Biochemist: The surface this nanobody covers is a stretch of strands, with flanking helices and loops, on the 16S rRNA methyltransferase RsmD from Chloroflexota.

The target sequence is: MRVIAGKAKGHSLKCPKEPHIRPTADMIRGAIFSALESLPIDWTPTLDLYAGTGALGIEALSRGAEEADFVEQNPKCCSIIKENLEHTGFTEKARVYRLEARKAIRTLHKQYGLVFMDPPYSDRTTQTIMKDMASSDLVGRQSTIVMEHSQRTNPESSYGEFQMTKRLRHGDTCVSIFRQGGGPN

The starting nanobody is: QVQLQESGGGLVQAGGSLRLSCAASGGTDSILTMAWFRQAPGKAREFAAGIQKYDIDNDYEDSVKGRFTISRDNAKNTMYLQMNSLKPEDTAVYYCAASTTLYWRLLKLPSFYDYWGKGTQVTVSS

This is the structural model for those sequences.
């Protein structure tokens, strides 16, 4: 898998060999960032919750984010994120936290402009993490939440002040983008 | 109320080693960031090393990188600073500091920290 665009375009990203750890496909990452670049989004800081290999957060850094935090519970994935940050030259703009995602929402003290979430595929997990994030101090009026979910999962159209503004699909994977209302689009 | 107590300071020859400890008590489960600051005579208090809970890396001021190692024992609520290859320029009062926040970009600022110890003197003779 590779960084698609920006300062680190074309750099390879290390992936775990373990079959239960699946990185976001290049095509879906391309579609996500194409959609995000059409919006007036402040990408700094970016949160990559359920970071995996860090591909989404690193793509944001490559495309101009000045700061990204990566949350990942698996220690092998944390080491891979660190290696990928070093290889792409973003170590000084990033921090990796070994932490479970719901606890991270309760523990981090920072407001994010861009949040990526790729929870394990289930309706309960998807609803729970989206409710937790939308009601947290980690996001506000200018924040954008990007949630990856299965085609069979049906997220609500709103969570608190956040409204689904776009839904992308590639095969069995969907990505829903949430923003707060209040600006012309 | 969080309280911090430093220990392990003293007099040491240049090239020697010293280990500082900072014991935290009183509501310590809310502490997410700890750091060592130092203040040489006539100078401002400066960041030396920092450690954040859950962070896979630690942070160091450039002048101590490779010589100082920060660590934390969460079960004992104690932070340590192992100081090796000490130089006369390391002579200072060393302060333990703690914050209830994870924010790595601010960890070098004294204003980020809510709780401070009283300090321990480290003197490095030539």
């Amino acid at each position: 898998m590779r960084v698609i665009a920006g300062k680190a375009k074309g750099h390879s990203l290390k992936c775990p060999k373990e079959p239960h750890i699946r990185p976001t496909a290049d095509m879906i990452r391309g579609a996500i960032f194409s959609a995000l670049e059409s919006l007036p989004i402040d990408w700094t800081p970016t949160l990559d919750l359920y970071a995996g290999t860090g591909a989404l957060g690193i793509e944001a850094l490559s495309r101009g984010a000045e700061e990204a935090d990566f949350v990942e519970q698996n220690p092998k994935c944390c080491s891979i994120i660190k290696e990928n940050l070093e290889h792409t030259g973003f170590t000084e703009k990033a921090r990796v936290y070994r932490l479970e995602a719901r606890k991270a929402i309760r523990t981090l003290h920072k407001q994010y402009g861009l949040v990526f979430m790729d929870p394990p595929y289930s309706d309960r997990t998807t609803q729970t993490i989206m409710k937790d994030m939308a009601s947290s101090d980690l996001v506000g009026r200018q924040s954008t939440i990007v949630m990856e979910h299965s085609q069979r999962t049906n997220p609500e159209s709103s969570y608190g002040e956040f409204q689904m503004t776009k839904r992308l699909r590639h095969g069995d994977t969907c990505v829903s983008i949430f923003r707060q209302g209040g600006g012309p689009n | 109320q969080v309280q911090l107590q430093e220990s392990g300071g003293g007099l040491v020859q240049a090239g020697g080693s010293l280990r500082l400890s900072c014991a935290a008590s009183g509501g310590t489960d809310s502490i997410l960031t700890m750091a060592w600051f130092r203040q040489a005579p006539g100078k401002a208090r400066e960041f030396a090393a920092g450690i954040q809970k859950y962070d896979i890396d630690n942070d160091y001021e450039d002048s101590v990188k490779g010589r100082f190692t920060i660590s934390r024992d969460n079960a004992k609520n104690t932070m340590y600073l192992q100081m090796n290859s000490l130089k006369p320029e390391d002579t200072a009062v060393y302060y333990c500091a703690a914050s209830t926040t994870l924010y790595w970009r601010l960890l070098k600022l004294p204003s980020f920290y809510d709780y401070w110890g009283k300090g321990t003197q480290v003197t490095v003779s030539s």

Structural biologist: All structures and binding outcomes here are computed, not measured. Numbering runs sequentially along each chain, without an antibody scheme. Each step is compared with the reference, the best design so far.

Biochemist: Could D57Q, in CDR2, give the binder a tighter hold?

Structural biologist: Yes, a tighter hold is predicted, and this becomes the reference. D57 forms a salt bridge with target K82, whereas glutamine rests against target R95. A longer, neutral side chain may fit better here, although binder L102 loses its packing against target Y97.

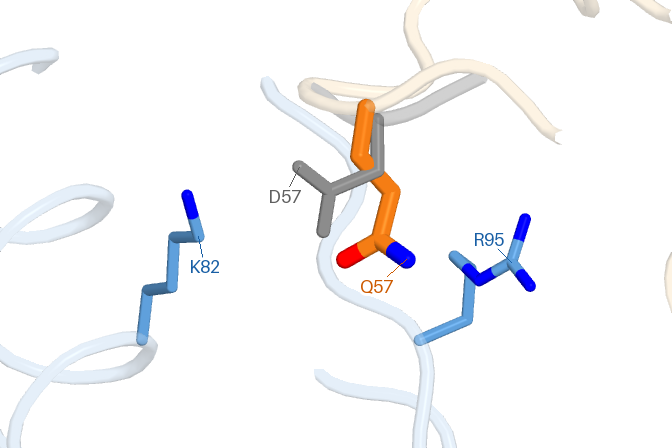
D57Q beside target K82 and R95, with the old side chain gray, the new one orange and target residues blue. Dashes in these pictures mark polar contacts in a single prediction; the description keeps to bonds found in a majority of the models.

Biochemist: What would you expect Q52M, also in CDR2, to do to binding?

Structural biologist: Probably weaken it greatly, so the reference stays. Q52 hydrogen-bonds to target Y97, and the variant has no reliable placement on the target. Methionine's inability to replace that bond may be responsible.

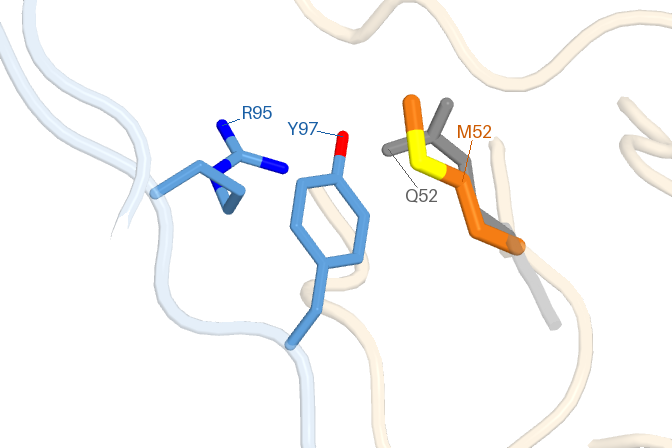
Q52M overlaid on the earlier pose, near target R95 and Y97.

Biochemist: Is Y103R/L106R, in CDR3, likely to strengthen binding?

Structural biologist: No, it probably weakens it sharply, and is dropped. Binder Y103 lies against target K110, while L106 has no lasting contact. No convincing complex emerges. Extra positive charge near that lysine might be unfavorable here, but neither mutation can be blamed individually.

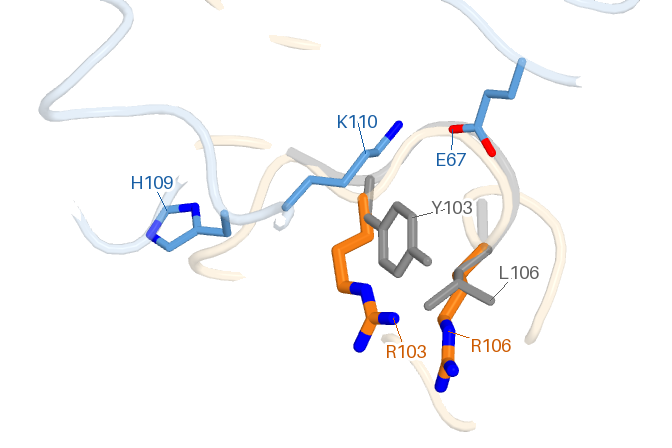
Y103R/L106R overlaid on the earlier pose, with target E67, H109 and K110.

Biochemist: Could L32F/D59E/L102R, spanning all three CDRs, weaken the interaction?

Structural biologist: Yes, it likely weakens it greatly. In the reference, which stays, binder L32 meets target T107, D59 pairs with target R95, and L102 grazes target Y97 and the stretch from T107 to H109. All three replacements are larger, so crowding is possible, but the variant's position is too uncertain to tell.

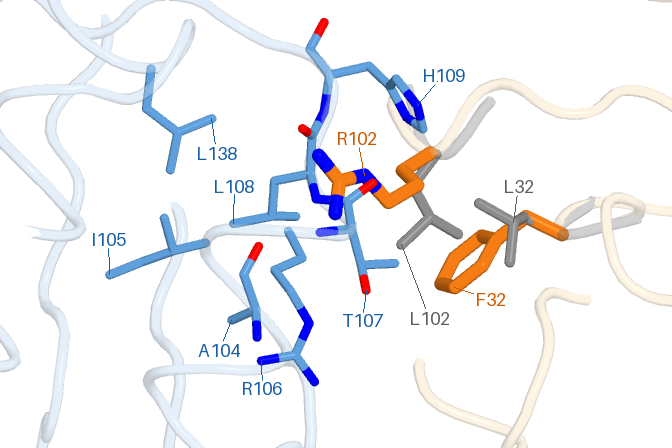
L102R and L32F overlaid on the earlier pose, near target T107, L108 and H109.

Biochemist: Would D55E/R105W bind less well than the reference?

Structural biologist: Yes, far less well by prediction, so neither is kept. In CDR2, D55 forms a salt bridge with target R95 and touches target Y97; in CDR3, R105 pairs with target E67. The variant has no dependable pose. Tryptophan cannot supply arginine's charge, though the longer acid could also contribute.

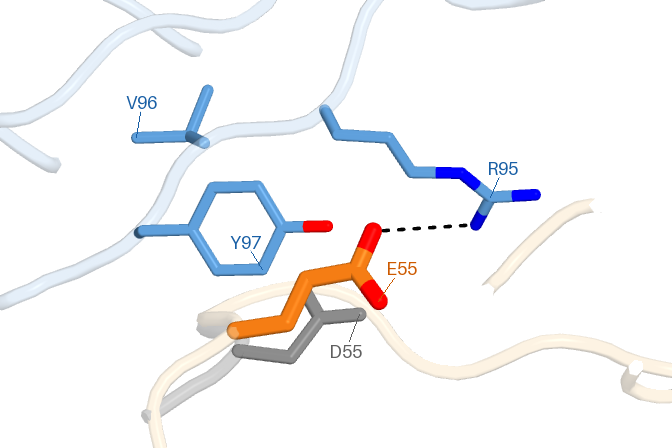
D55E with target R95, V96 and Y97.

Biochemist: Could D55V/L106R tighten the hold?

Structural biologist: No, the predicted hold stays similar, and the reference stands. Valine gives up the salt bridge but sits against target R95 and Y97, while binder R106 makes no steady contact. Binder Q52 gains a hydrogen bond to target R95, and L102 gains packing and a backbone hydrogen bond with target Y97, but L32 leaves target T107. The gains and losses may cancel.

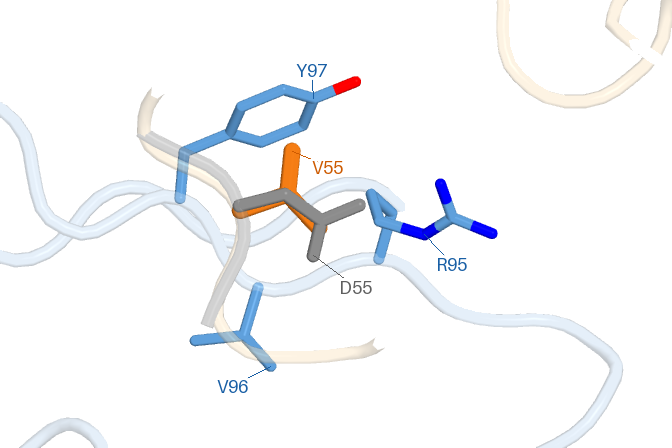
D55V with target R95, V96 and Y97.

Biochemist: What do you expect from Q52M/D55V/Y103R?

Structural biologist: Probably much stronger binding, making this the new reference. M52 only brushes target Y97, without the old hydrogen bond, and V55 trades its salt bridge for packing against target R95, still touching Y97. Binder residue 103 shifts from target K110 to H109, and Q57 gains a hydrogen bond to the backbone of target V96.

Each mutation has appeared in a variant that brings no gain, so context seems to matter. Perhaps the two nonpolar replacements together let CDR2 settle against the strand.

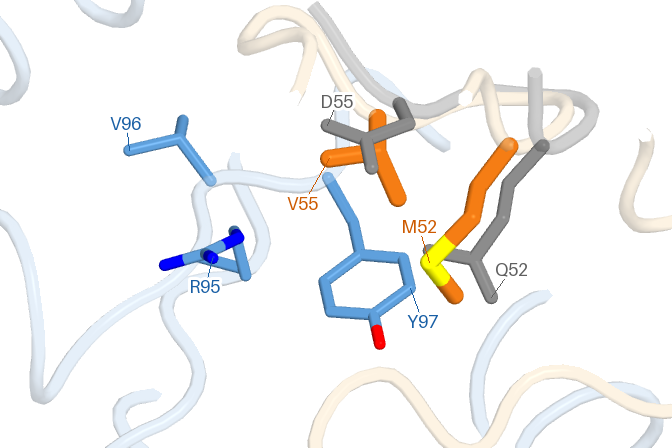
D55V and Q52M with target R95, V96 and Y97.

Biochemist: Could Q57M/W104E weaken the interaction?

Structural biologist: Yes, a large loss is expected, and both are discarded. Binder W104, in CDR3, lies across target E67, K93, A94 and R95 and hydrogen-bonds to target D69. Glutamate forms salt bridges with target R95 and K110, but sits near the acidic E67 and D69. M57 touches target K82 and V96 without glutamine's hydrogen bond. Repulsion, reduced packing and that missing bond could all contribute.

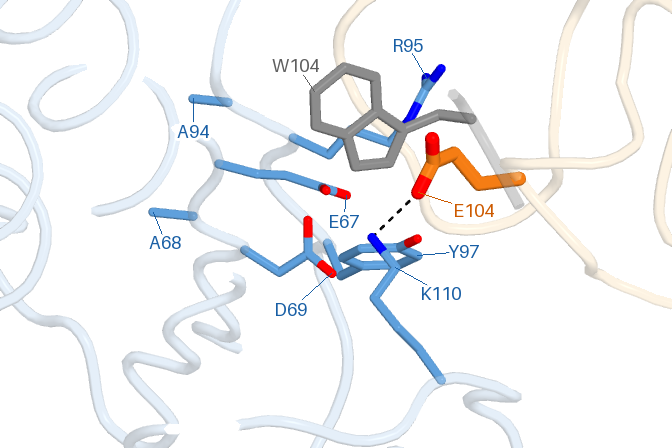
W104E among target E67, D69, R95 and K110.

Biochemist: Is L107I/D114K, in CDR3, likely to strengthen binding?

Structural biologist: Yes, likely, and both join the reference. Neither position contacts the target steadily, before or after. Binder L102 gains a backbone hydrogen bond to target Y97, while T101 loses touch with target H109. The contacts offer no clear explanation, so the effect may be indirect.

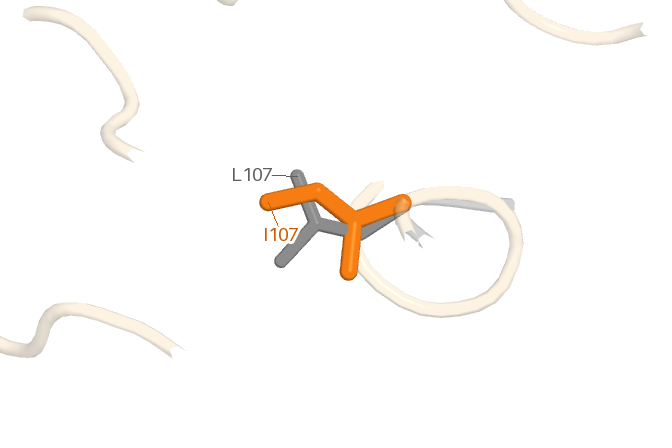
L107I, with no target residue close enough to draw.

Biochemist: Would I56V/Q57N/R103N bind less well than that reference?

Structural biologist: Yes, the modelled binding is far weaker, so the reference holds. I56, in CDR2, nestles against target C78, K82 and V96. Valine keeps the backbone hydrogen bond to V96 but loses K82. N57 bonds to that lysine instead of the V96 backbone, and binder residue 103 remains marginal. Binder T101 regains target H109, and L102 loses its bond to target Y97. Shortening both CDR2 side chains may loosen their fit.

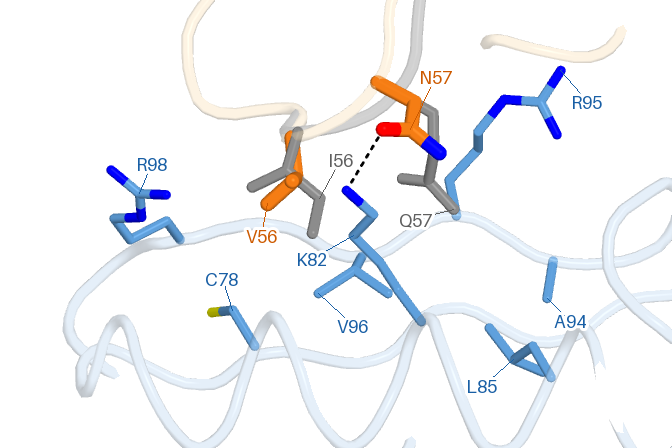
I56V and Q57N with target C78, K82, R95 and V96.

Biochemist: Could I56L/L102I give a tighter hold?

Structural biologist: No, a much looser one is predicted, and neither is retained. I56 and L102 combine packing with backbone hydrogen bonds, to target V96 and Y97 respectively, whereas the variant cannot be placed reliably. Both swaps preserve size and hydrophobicity, suggesting that branching matters at one or both sites.

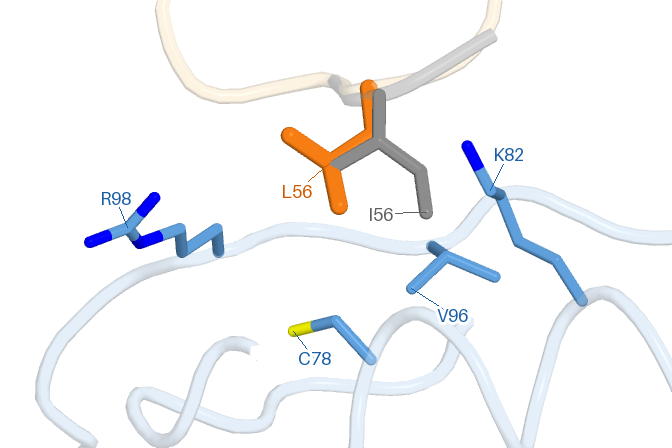
I56L with target C78, K82, V96 and R98.

Biochemist: What should I56P/D59N/W104L do to binding, if anything?

Structural biologist: Probably weaken it severely, leaving the reference unchanged. With no trustworthy pose, the reasons are inferred. Proline lacks the amide hydrogen that may serve I56's backbone pairing with target V96, asparagine cannot form D59's salt bridge with target R95, and leucine lacks W104's broad ring and its donor for target D69.

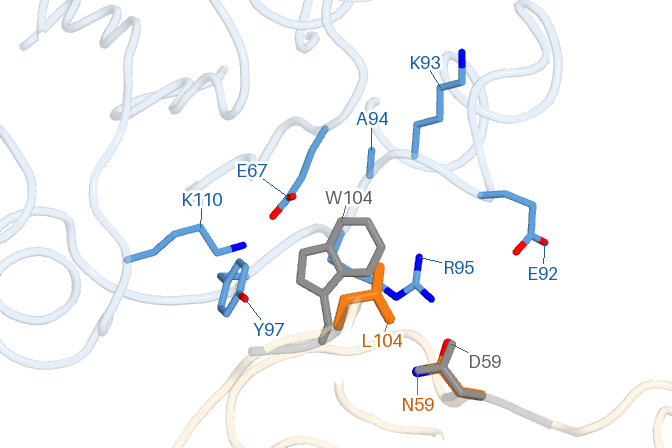
W104L and D59N overlaid on the earlier pose, near target E67, K93, A94 and R95.

Biochemist: Is I56V/Q57D likely to strengthen binding?

Structural biologist: No, it probably weakens it greatly, and is set aside. V56 again loses target K82. D57 restores the original salt bridge with that lysine, but gives up glutamine's packing against target R95 and V96 and its bond to the strand backbone. The charge pair apparently cannot offset those losses.

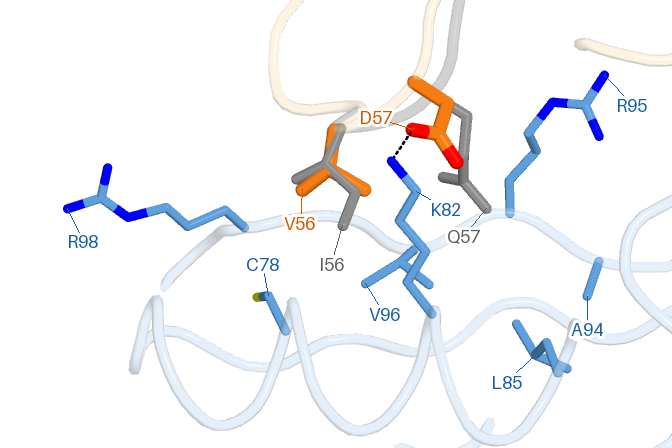
I56V/Q57D with target C78, K82, R95 and V96.

Biochemist: Could I56V/R105K weaken the interaction?

Structural biologist: Yes, it likely does, so the reference stays. V56 keeps its contacts with target V96 but loses C78 and K82. Binder K105 touches target E67 without arginine's salt bridge or its hydrogen bond to the backbone of target E66. The drop is smaller than in the other I56V variants, hinting that replacing Q57 adds to their cost.

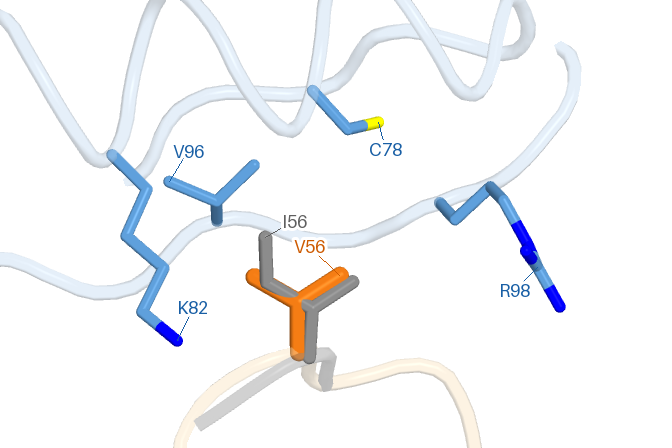
I56V with target C78, K82, V96 and R98.

Biochemist: Would I56T/W104R bind less well than the reference?

Structural biologist: Yes, it is expected to bind far less well, and is not kept. No credible bound arrangement appears. Threonine would put a smaller, polar group where I56 meets target C78 and V96, and arginine would replace W104's ring with a positive charge beside target R95. Either could be costly.

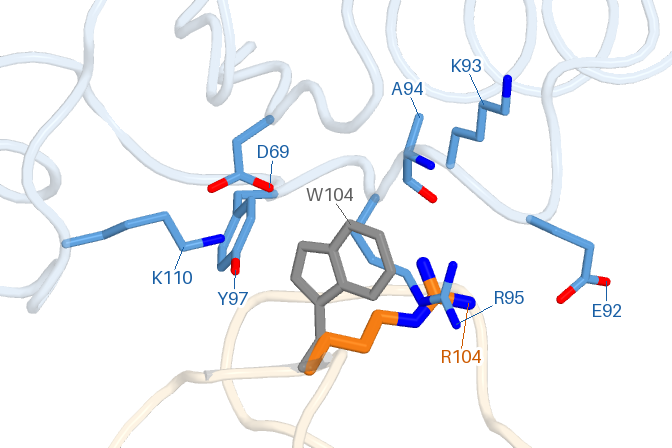
W104R overlaid on the earlier pose, near target D69, K93, R95 and K110.

Biochemist: Which design comes out best overall?

Structural biologist: The one carrying Q52M/D55V/D57Q/Y103R/L107I/D114K. It is predicted to bind far better than the start, with a confidently modelled interface.

Its sequence is: QVQLQESGGGLVQAGGSLRLSCAASGGTDSILTMAWFRQAPGKAREFAAGIMKYVIQNDYEDSVKGRFTISRDNAKNTMYLQMNSLKPEDTAVYYCAASTTLRWRLIKLPSFYKYWGKGTQVTVSS

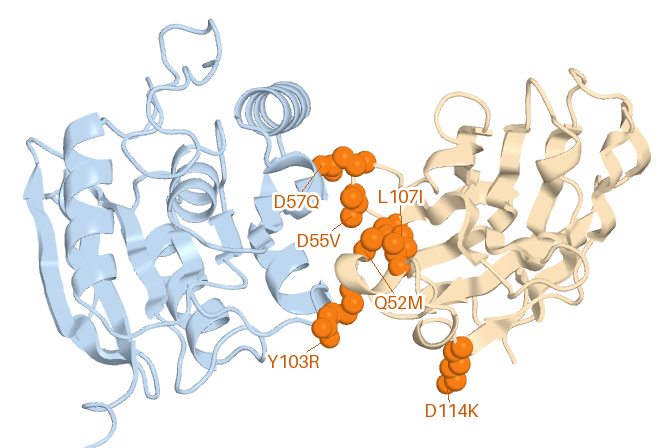
The final complex, with the target pale blue, the binder pale orange and side chains that differ from the start as orange spheres.

Biochemist: What does this target want from a binder?

Structural biologist: The predictions favor a CDR2 that pairs with the target's strand, backbone to backbone, through Y54 to target R98 and I56 to target V96. Y54's aromatic side chain also meets target L99, K103 and T107. Around that pairing they favor valine at 55 in combination with binder M52 and R103, isoleucine at 56, a neutral glutamine at 57 reaching the target backbone, and aspartate at 59 facing target R95. In CDR3, they favor L102 against target Y97, the broad W104 ring bonding to target D69, and R105 engaging target E66 and E67.

Variants that replace binder I56, W104 or R105, or exchange Q57 once it is present, all fare worse in prediction, though always with accompanying mutations. The models argue against assuming that conservative swaps are safe, trading close fit for extra salt bridges, or judging a mutation apart from its neighbors.